Scientist: The target is a bacterial DUF4160 domain-containing protein, and the binder is a nanobody.

Target sequence: MPKLFEYLGIIIMFYSNEHEPIHVHGKFQGMESKAELIIIDGKLVDILIKEVRGKRPLEPAKQKDFKEFVAAFSDQIIQRWIDYFVYHKSITCIHIEGRVKR

Starting binder sequence: EVQLVESGGGVVQPGGSLRLSCAASGFIFSALISYWYRQAAGIERELIASITYTGKIEYADSVKGRFTISRDNSENTMYLQMNSLRAEDTGLYYCVKTFQSRRLGGRLEKVWGQGTLVTVSS

Backbone model:
Amino acid sequence: MPKLFEYLGIIIMFYSNEHEPIHVHGKFQGMESKAELIIIDGKLVDILIKEVRGKRPLEPAKQKDFKEFVAAFSDQIIQRWIDYFVYHKSITCIHIEGRVKR
Amino acid sequence: EVQLVESGGGVVQPGGSLRLSCAASGFIFSALISYWYRQAAGIERELIASITYTGKIEYADSVKGRFTISRDNSENTMYLQMNSLRAEDTGLYYCVKTFQSRRLGGRLEKVWGQGTLVTVSS
């Protein structure tokens, strides 16, 4: 599955198929959490943080960083999901420097 | 509940044109992706055109330059303008939409219309 972004040491990537909610995994030092994006009428209405079976979740500070990134980059995440799963295009990982703003 | 209804199919001669419409009924909302698929007899369904919630459009090479997808979100309607029709364009044309269900925890739902038949023959 392609890596999408690297942000503050967190690797953000797809693991899903096209039938599940649009989601990304955040991986950091062997810990892993999942963020499900809820998009209605073209608007992000919620981000649901969930545990990944068999993985220890991100520590609170990193989970906050992960959720903030997903909120700030939700349109790019959704477009990359479409590009990869619907249009079958390659994805290039982008290293994000600095903190995103809320 | 969302239902999709296609119209505008029919019989045309090669080189002719048709305009397909897809009306969505039920709850009015924007889809993440809207598509036109077609299926000739005995062949797998083919994705021929799509438009995303941001308006990004893609076409299959087989129809590029001849077909144009568009939409009118205020009327919850999508269109496919088909020009320069060829015999190989004959098939059942489906309107398809993917959207995210609020009530089902965000699972993606993909809804298909019943299809409208396009026949291109001399």

Where do they meet?

Colleague: The site spans a target loop around H19 to I22, a strand and turn from L37 to G42, and a helix bearing I78, W81, I82, V86 and Y87. Every structure and effect on binding here comes from computation rather than experiment. Each variant is compared with its parent, the best design so far.

Scientist: Is T to I at binder position 52 harmful or helpful to the complex?

Colleague: Neither; it is predicted to be roughly neutral, so the parent stays. Both side chains at this CDR2 position rest against target I82. Elsewhere, binder L108 gains a backbone hydrogen bond to target H19 but leaves I22, and polar links to target D41 and D83 disappear.

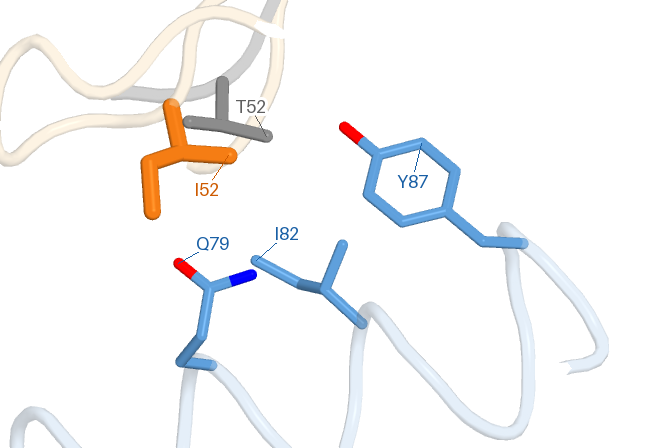
T to I at position 52 near target Q79, I82 and Y87, with the old side chain gray, the new one orange and target residues blue. Dashes in these pictures mark polar contacts in a single prediction; a bond that most other predictions lack is treated as absent in the text.

Scientist: Any binding penalty from Q to I at position 100?

Colleague: Yes, a large predicted penalty. In the parent, this CDR3 glutamine hydrogen-bonds to the backbone of target L37 and I39 and lies against I38 and I39. The variant has no reliable placement. Isoleucine's side chain cannot make those bonds, which probably explains the loss.

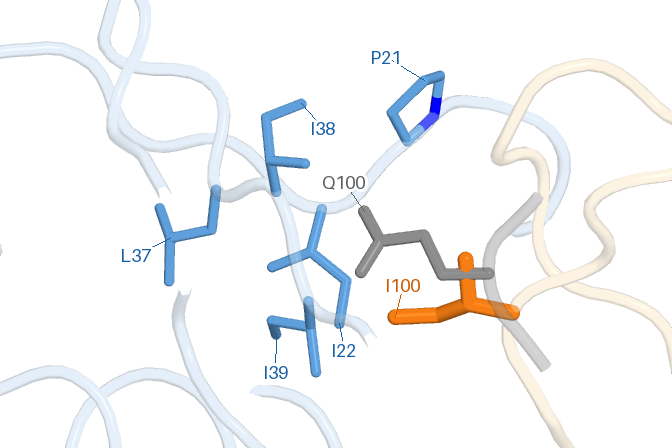
Q to I at position 100, with target L37, I38 and I39.

Scientist: Would S to R at position 30, with E to Q at 109, disrupt binding?

Colleague: No, predicted binding is enhanced, and this becomes the parent. In CDR1, R30 keeps serine's packing and backbone hydrogen bond with target D41, while position 109 in CDR3 makes no lasting contact either way. Binder R102 trades target I40 for a salt bridge to D46. More positive charge may suit this acidic patch, but neither edit can be credited alone.

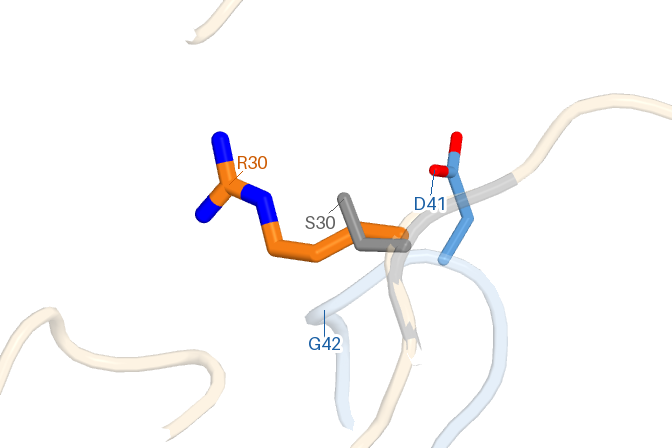
S to R at position 30, beside target D41 and G42.

Scientist: Could R to K at position 30, with Y to F at 35, cost the binder some grip?

Colleague: No, the modelled grip stays about as before, and the parent is kept. Lysine preserves the charge and the contacts with target D41, and also touches G42. In CDR1, F35 settles against target V86, which tyrosine only brushes, while binder K56 loses its salt bridge to target D83.

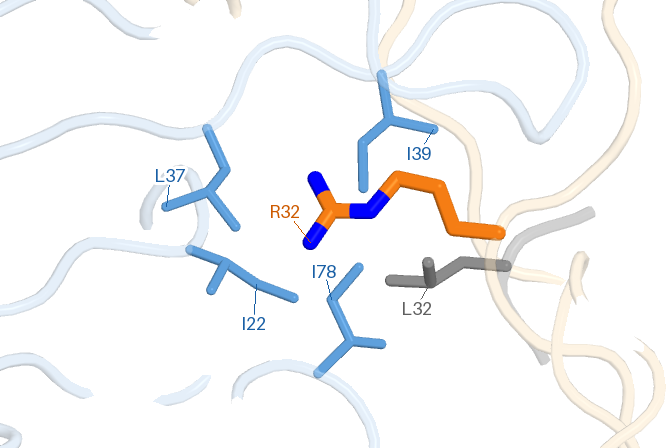
L to R at position 32, with target I22, L37, I39 and I78.

Scientist: And L to R at position 32, with S to K at 101?

Colleague: The predicted grip loosens greatly, and no dependable complex emerges. The parent's L32, in CDR1, lies against target I39, whereas its S101, in CDR3, only grazes target I40. A charge among hydrophobic side chains is a plausible cause, though the edits are not separated.

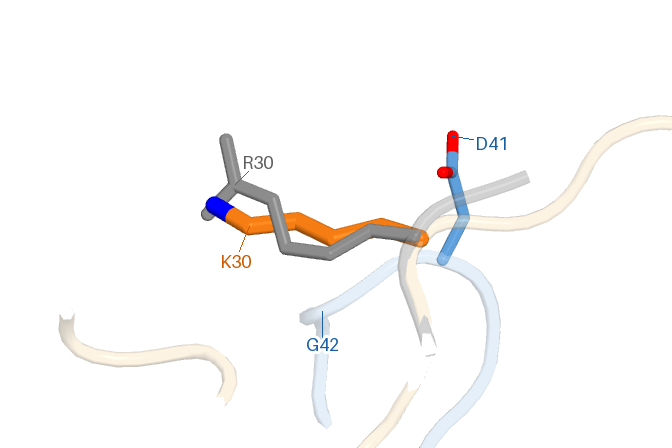
R to K at position 30, beside target D41 and G42.

Scientist: Is Y to F at position 53, with L to S at 108, harmful or helpful?

Colleague: Very harmful in the prediction, which leaves the binder's position uncertain. In the parent, Y53 of CDR2 touches target I39, G42 and I78 and hydrogen-bonds to D75, while L108 of CDR3 covers target I22 and W81. The edits remove a bonding hydroxyl and a hydrophobic contact together, and either could matter.

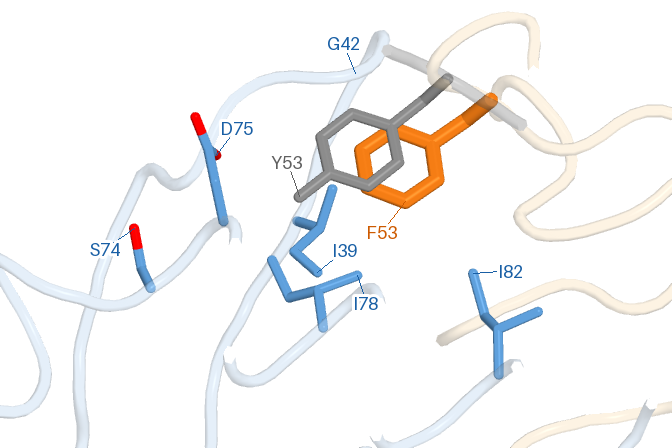
Y to F at position 53, with target I39, G42, D75 and I78.

Scientist: Any penalty from I to V at position 33, T to I at 52 and L to V at 108?

Colleague: None; it's a predicted bonus, and all three are carried forward. In CDR1, V33 keeps target I82 and adds V86, and binder I52 stays on target I82. Binder V108 holds target W81 and trades I22 for packing and a backbone hydrogen bond with H19. Binder L32 also reaches target W81, and binder R30 bonds to the backbone of target G42. Since I52 alone is neutral in the starting design, the valines or the combination may let the surfaces fit better.

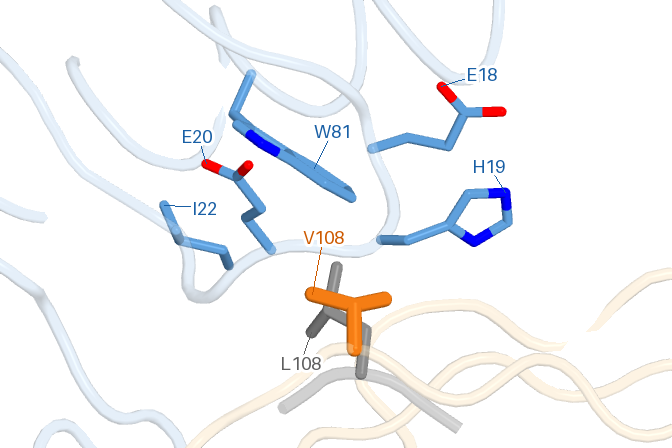
L to V at position 108, with target H19, I22 and W81.

Scientist: Would F to S at position 29 disrupt binding?

Colleague: Yes, binding is expected to weaken. Either residue touches target D41, but neighbouring binder R30 loses its hold on target G42, and binder L32 loses target I82. The ring may help hold CDR1 in a useful shape.

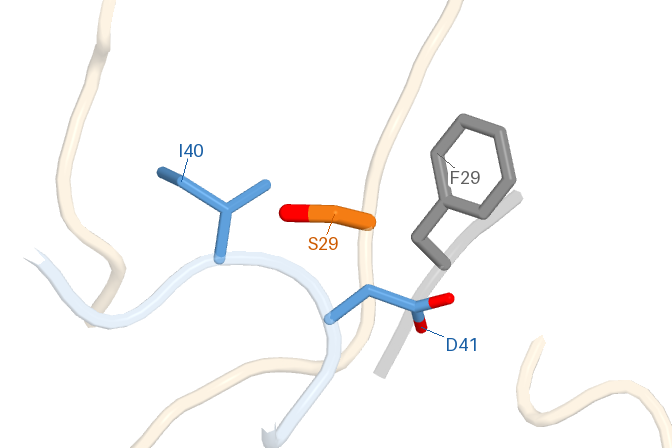
F to S at position 29, beside target I40 and D41.

Scientist: Could Y to R at position 53, with R to Q at 102, loosen the grip?

Colleague: Yes, the computed grip loosens sharply. Binder R53 forms a salt bridge with target D75, bonds to the G42 backbone and keeps I78, but lacks tyrosine's contact with I82. In CDR3, Q102 touches target I40 in place of the salt bridge to D46. Binder L32 also comes off target W81 and I82. The new polar bonds apparently cannot repay these combined losses.

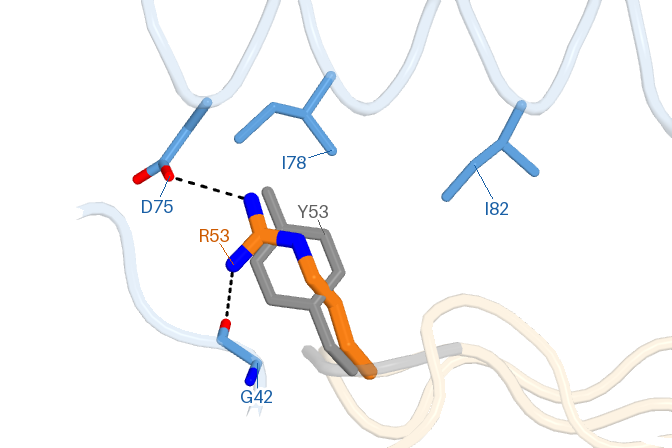
Y to R at position 53, with target G42, D75, I78 and I82.

Scientist: What happens if we go with L to S at position 32, Y to V at 35 and S to Y at 50?

Colleague: Predicted binding gets much weaker, with no trustworthy bound arrangement. The parent's L32 nestles among target I22, I39, W81 and I82, its Y35 meets target V86, and its S50, in CDR2, hydrogen-bonds to target Y87. Shrinking the first two could strip away packing, while enlarging the third could crowd the helix.

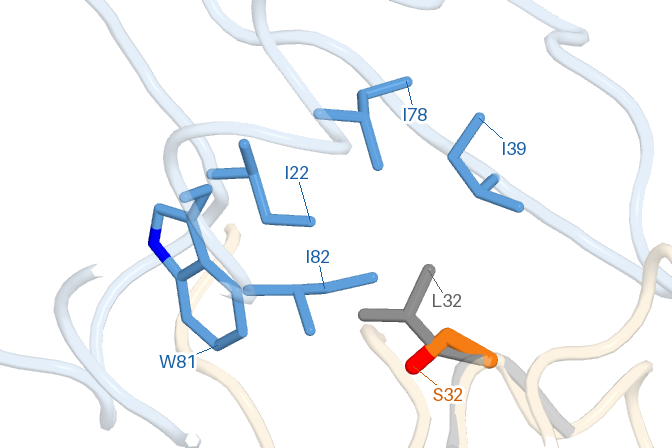
L to S at position 32, with the variant laid onto the parent's pose near target I22, I39, W81 and I82.

Scientist: Is V to A at position 108 harmful or helpful?

Colleague: Harmful, by a large predicted margin. Valine rests on target H19 and W81 and bonds to the H19 backbone, whereas alanine merely skims target E18 to E20. Alanine has the same backbone groups, so valine's bulk probably helps seat the loop where that bond can form.

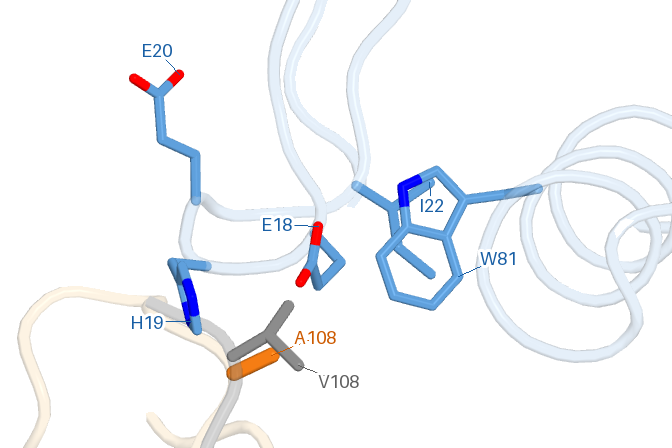
V to A at position 108, with target E18, H19, E20 and W81.

Scientist: Any binding penalty from R to E at position 107?

Colleague: None; predicted binding improves, making this the parent. Arginine at this CDR3 position hardly reaches target H19, E20 and P21. Glutamate hydrogen-bonds to target H19 and lies against both it and E20. Binder V108 shifts its backbone bond from target H19 to E20 and picks up P21. With an acidic target residue so close, local bonding and fit seem a likelier reason than simple charge attraction.

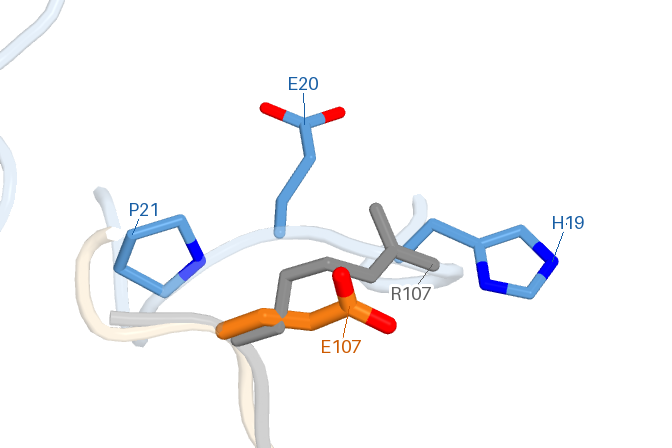
R to E at position 107, with target H19, E20 and P21.

Scientist: Would L to E at position 32, S to R at 50 and E to R at 107 disrupt binding?

Colleague: Yes, severely in the prediction, and the binder cannot be placed with confidence. Position 32 brings a charge to the hydrophobic cluster around target W81, position 50 replaces the small partner of target Y87, and position 107 gives up the glutamate that bonds to target H19. All three may contribute.

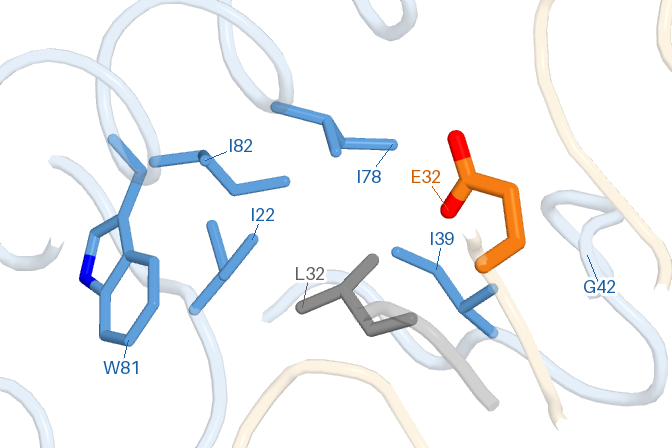
L to E at position 32, with target I22, I39, W81 and I82.

Scientist: Could R to E at position 30, Y to D at 53 and S to M at 101 cost some grip?

Colleague: Yes, the expected grip is far looser, with no settled pose. The parent's R30 lies against target D41 and G42, its Y53 covers target G42, I78 and I82, and its S101 scarcely meets target I40. The new acids may be repelled by target D41 and D75, on top of losing the ring's packing.

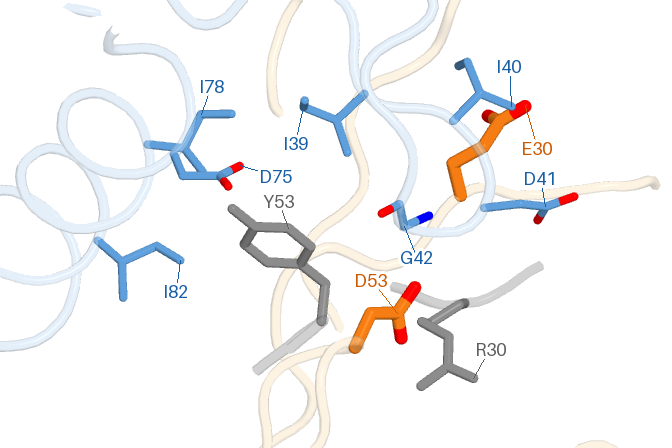
R to E at position 30 and Y to D at 53, with the variant laid onto the parent's pose near target D41, G42, D75 and I78.

Scientist: What happens with I to H at position 28, V to M at 33 and Q to M at 100?

Colleague: Modelled binding gets far weaker, and no convincing complex results. The parent's I28, in CDR1, has no consistent contact, but its V33 sits on target I82 and V86, and its Q100 touches target I22 and bonds to the L37 backbone. Losing that amide again is suspect, although methionine at 33 could also crowd the helix.

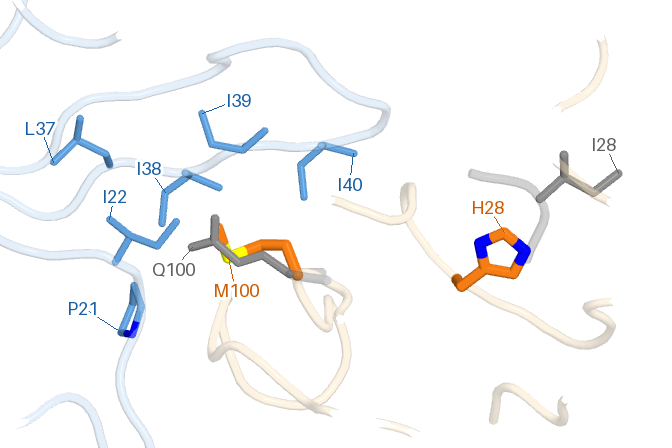
Q to M at position 100 and I to H at 28, with the variant laid onto the parent's pose near target I22 and L37 to I40.

Scientist: Is E to Y at position 107 harmful or helpful?

Colleague: Harmful, the prediction says. Tyrosine lies along target H19, E20 and P21 but lacks glutamate's hydrogen bond to H19. Binder V108 moves its backbone bond back to target H19 and leaves P21, and binder L32 loses target I22. Covering this loop seems less useful than bonding to it as glutamate does.

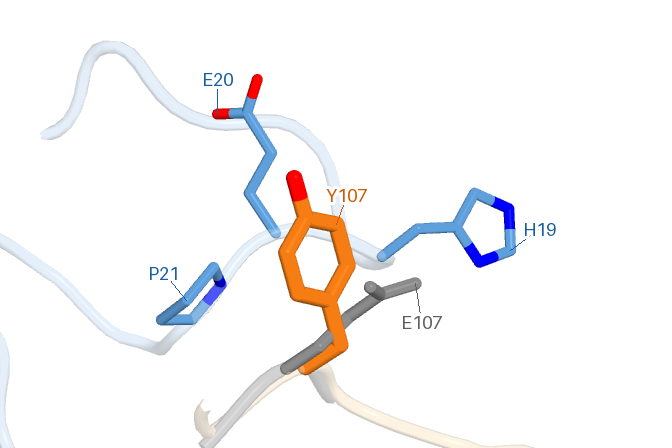
E to Y at position 107, with target H19, E20 and P21.

Scientist: Any penalty from V to Y at position 33, Y to N at 35 and E to D at 107?

Colleague: Yes, a heavy predicted one, leaving the bound geometry unresolved. Tyrosine may be too bulky where valine meets target I82 and V86, asparagine may give up the packing on V86, and aspartate may be too short to reach target H19. Their separate effects are unknown.

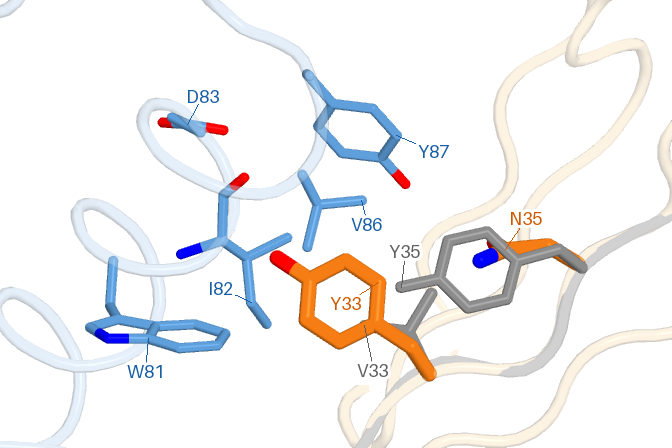
V to Y at position 33 and Y to N at 35, with the variant laid onto the parent's pose near target I82, V86 and Y87.

Scientist: Would F to H at position 29, Y to D at 53 and R to H at 102 disrupt binding?

Colleague: Yes, predicted binding is badly disrupted, with no reliable placement. The parent's F29 touches target D41, its Y53 covers target G42, I78 and I82, and its R102 only brushes target I40, V45 and D46. An acid facing that hydrophobic surface is a plausible cause, but it is never tried alone.

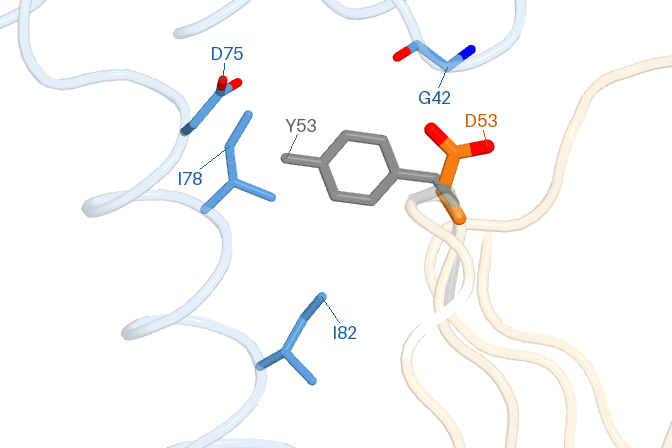
Y to D at position 53, with target G42, D75, I78 and I82.

Scientist: Which design comes out best overall?

Colleague: The one carrying S to R at position 30, I to V at 33, T to I at 52, R to E at 107, L to V at 108 and E to Q at 109. It is predicted to bind far better than the start, with a confidently modelled interface.

Final binder sequence: EVQLVESGGGVVQPGGSLRLSCAASGFIFRALVSYWYRQAAGIERELIASIIYTGKIEYADSVKGRFTISRDNSENTMYLQMNSLRAEDTGLYYCVKTFQSRRLGGEVQKVWGQGTLVTVSS

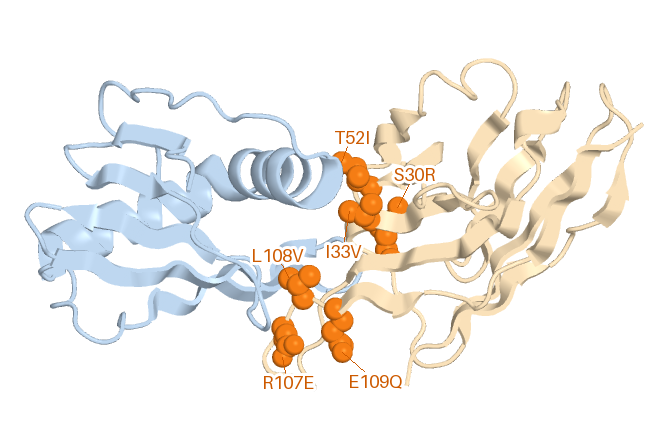
The whole final complex, with the target pale blue, the binder pale orange and side chains that differ from the start as orange spheres.

Scientist: So what does this target want from a binder?

Colleague: The predictions favor a hydrophobic centre: binder L32 among target I22, I39, W81 and I82, with binder V33, Y35, I52 and Y53 along the helix. At its end, target Y87 meets binder L47, S50 and E58, and the last pairs with target K89.

Single edits give the clearest guidance. They favor an aromatic ring at binder position 29, glutamine at 100 to bond with the target strand's backbone, glutamate at 107 for target H19, and a hydrophobic side chain larger than alanine at 108 for target W81. Binder position 52 tolerates threonine or isoleucine, and lysine at 30 with phenylalanine at 35 is about neutral.

The predictions also argue against charged or small polar residues at binder position 32, acids at 30 and 53, other replacements of Y53, and bulky residues at 33 or 50, though those warnings rest on combined edits.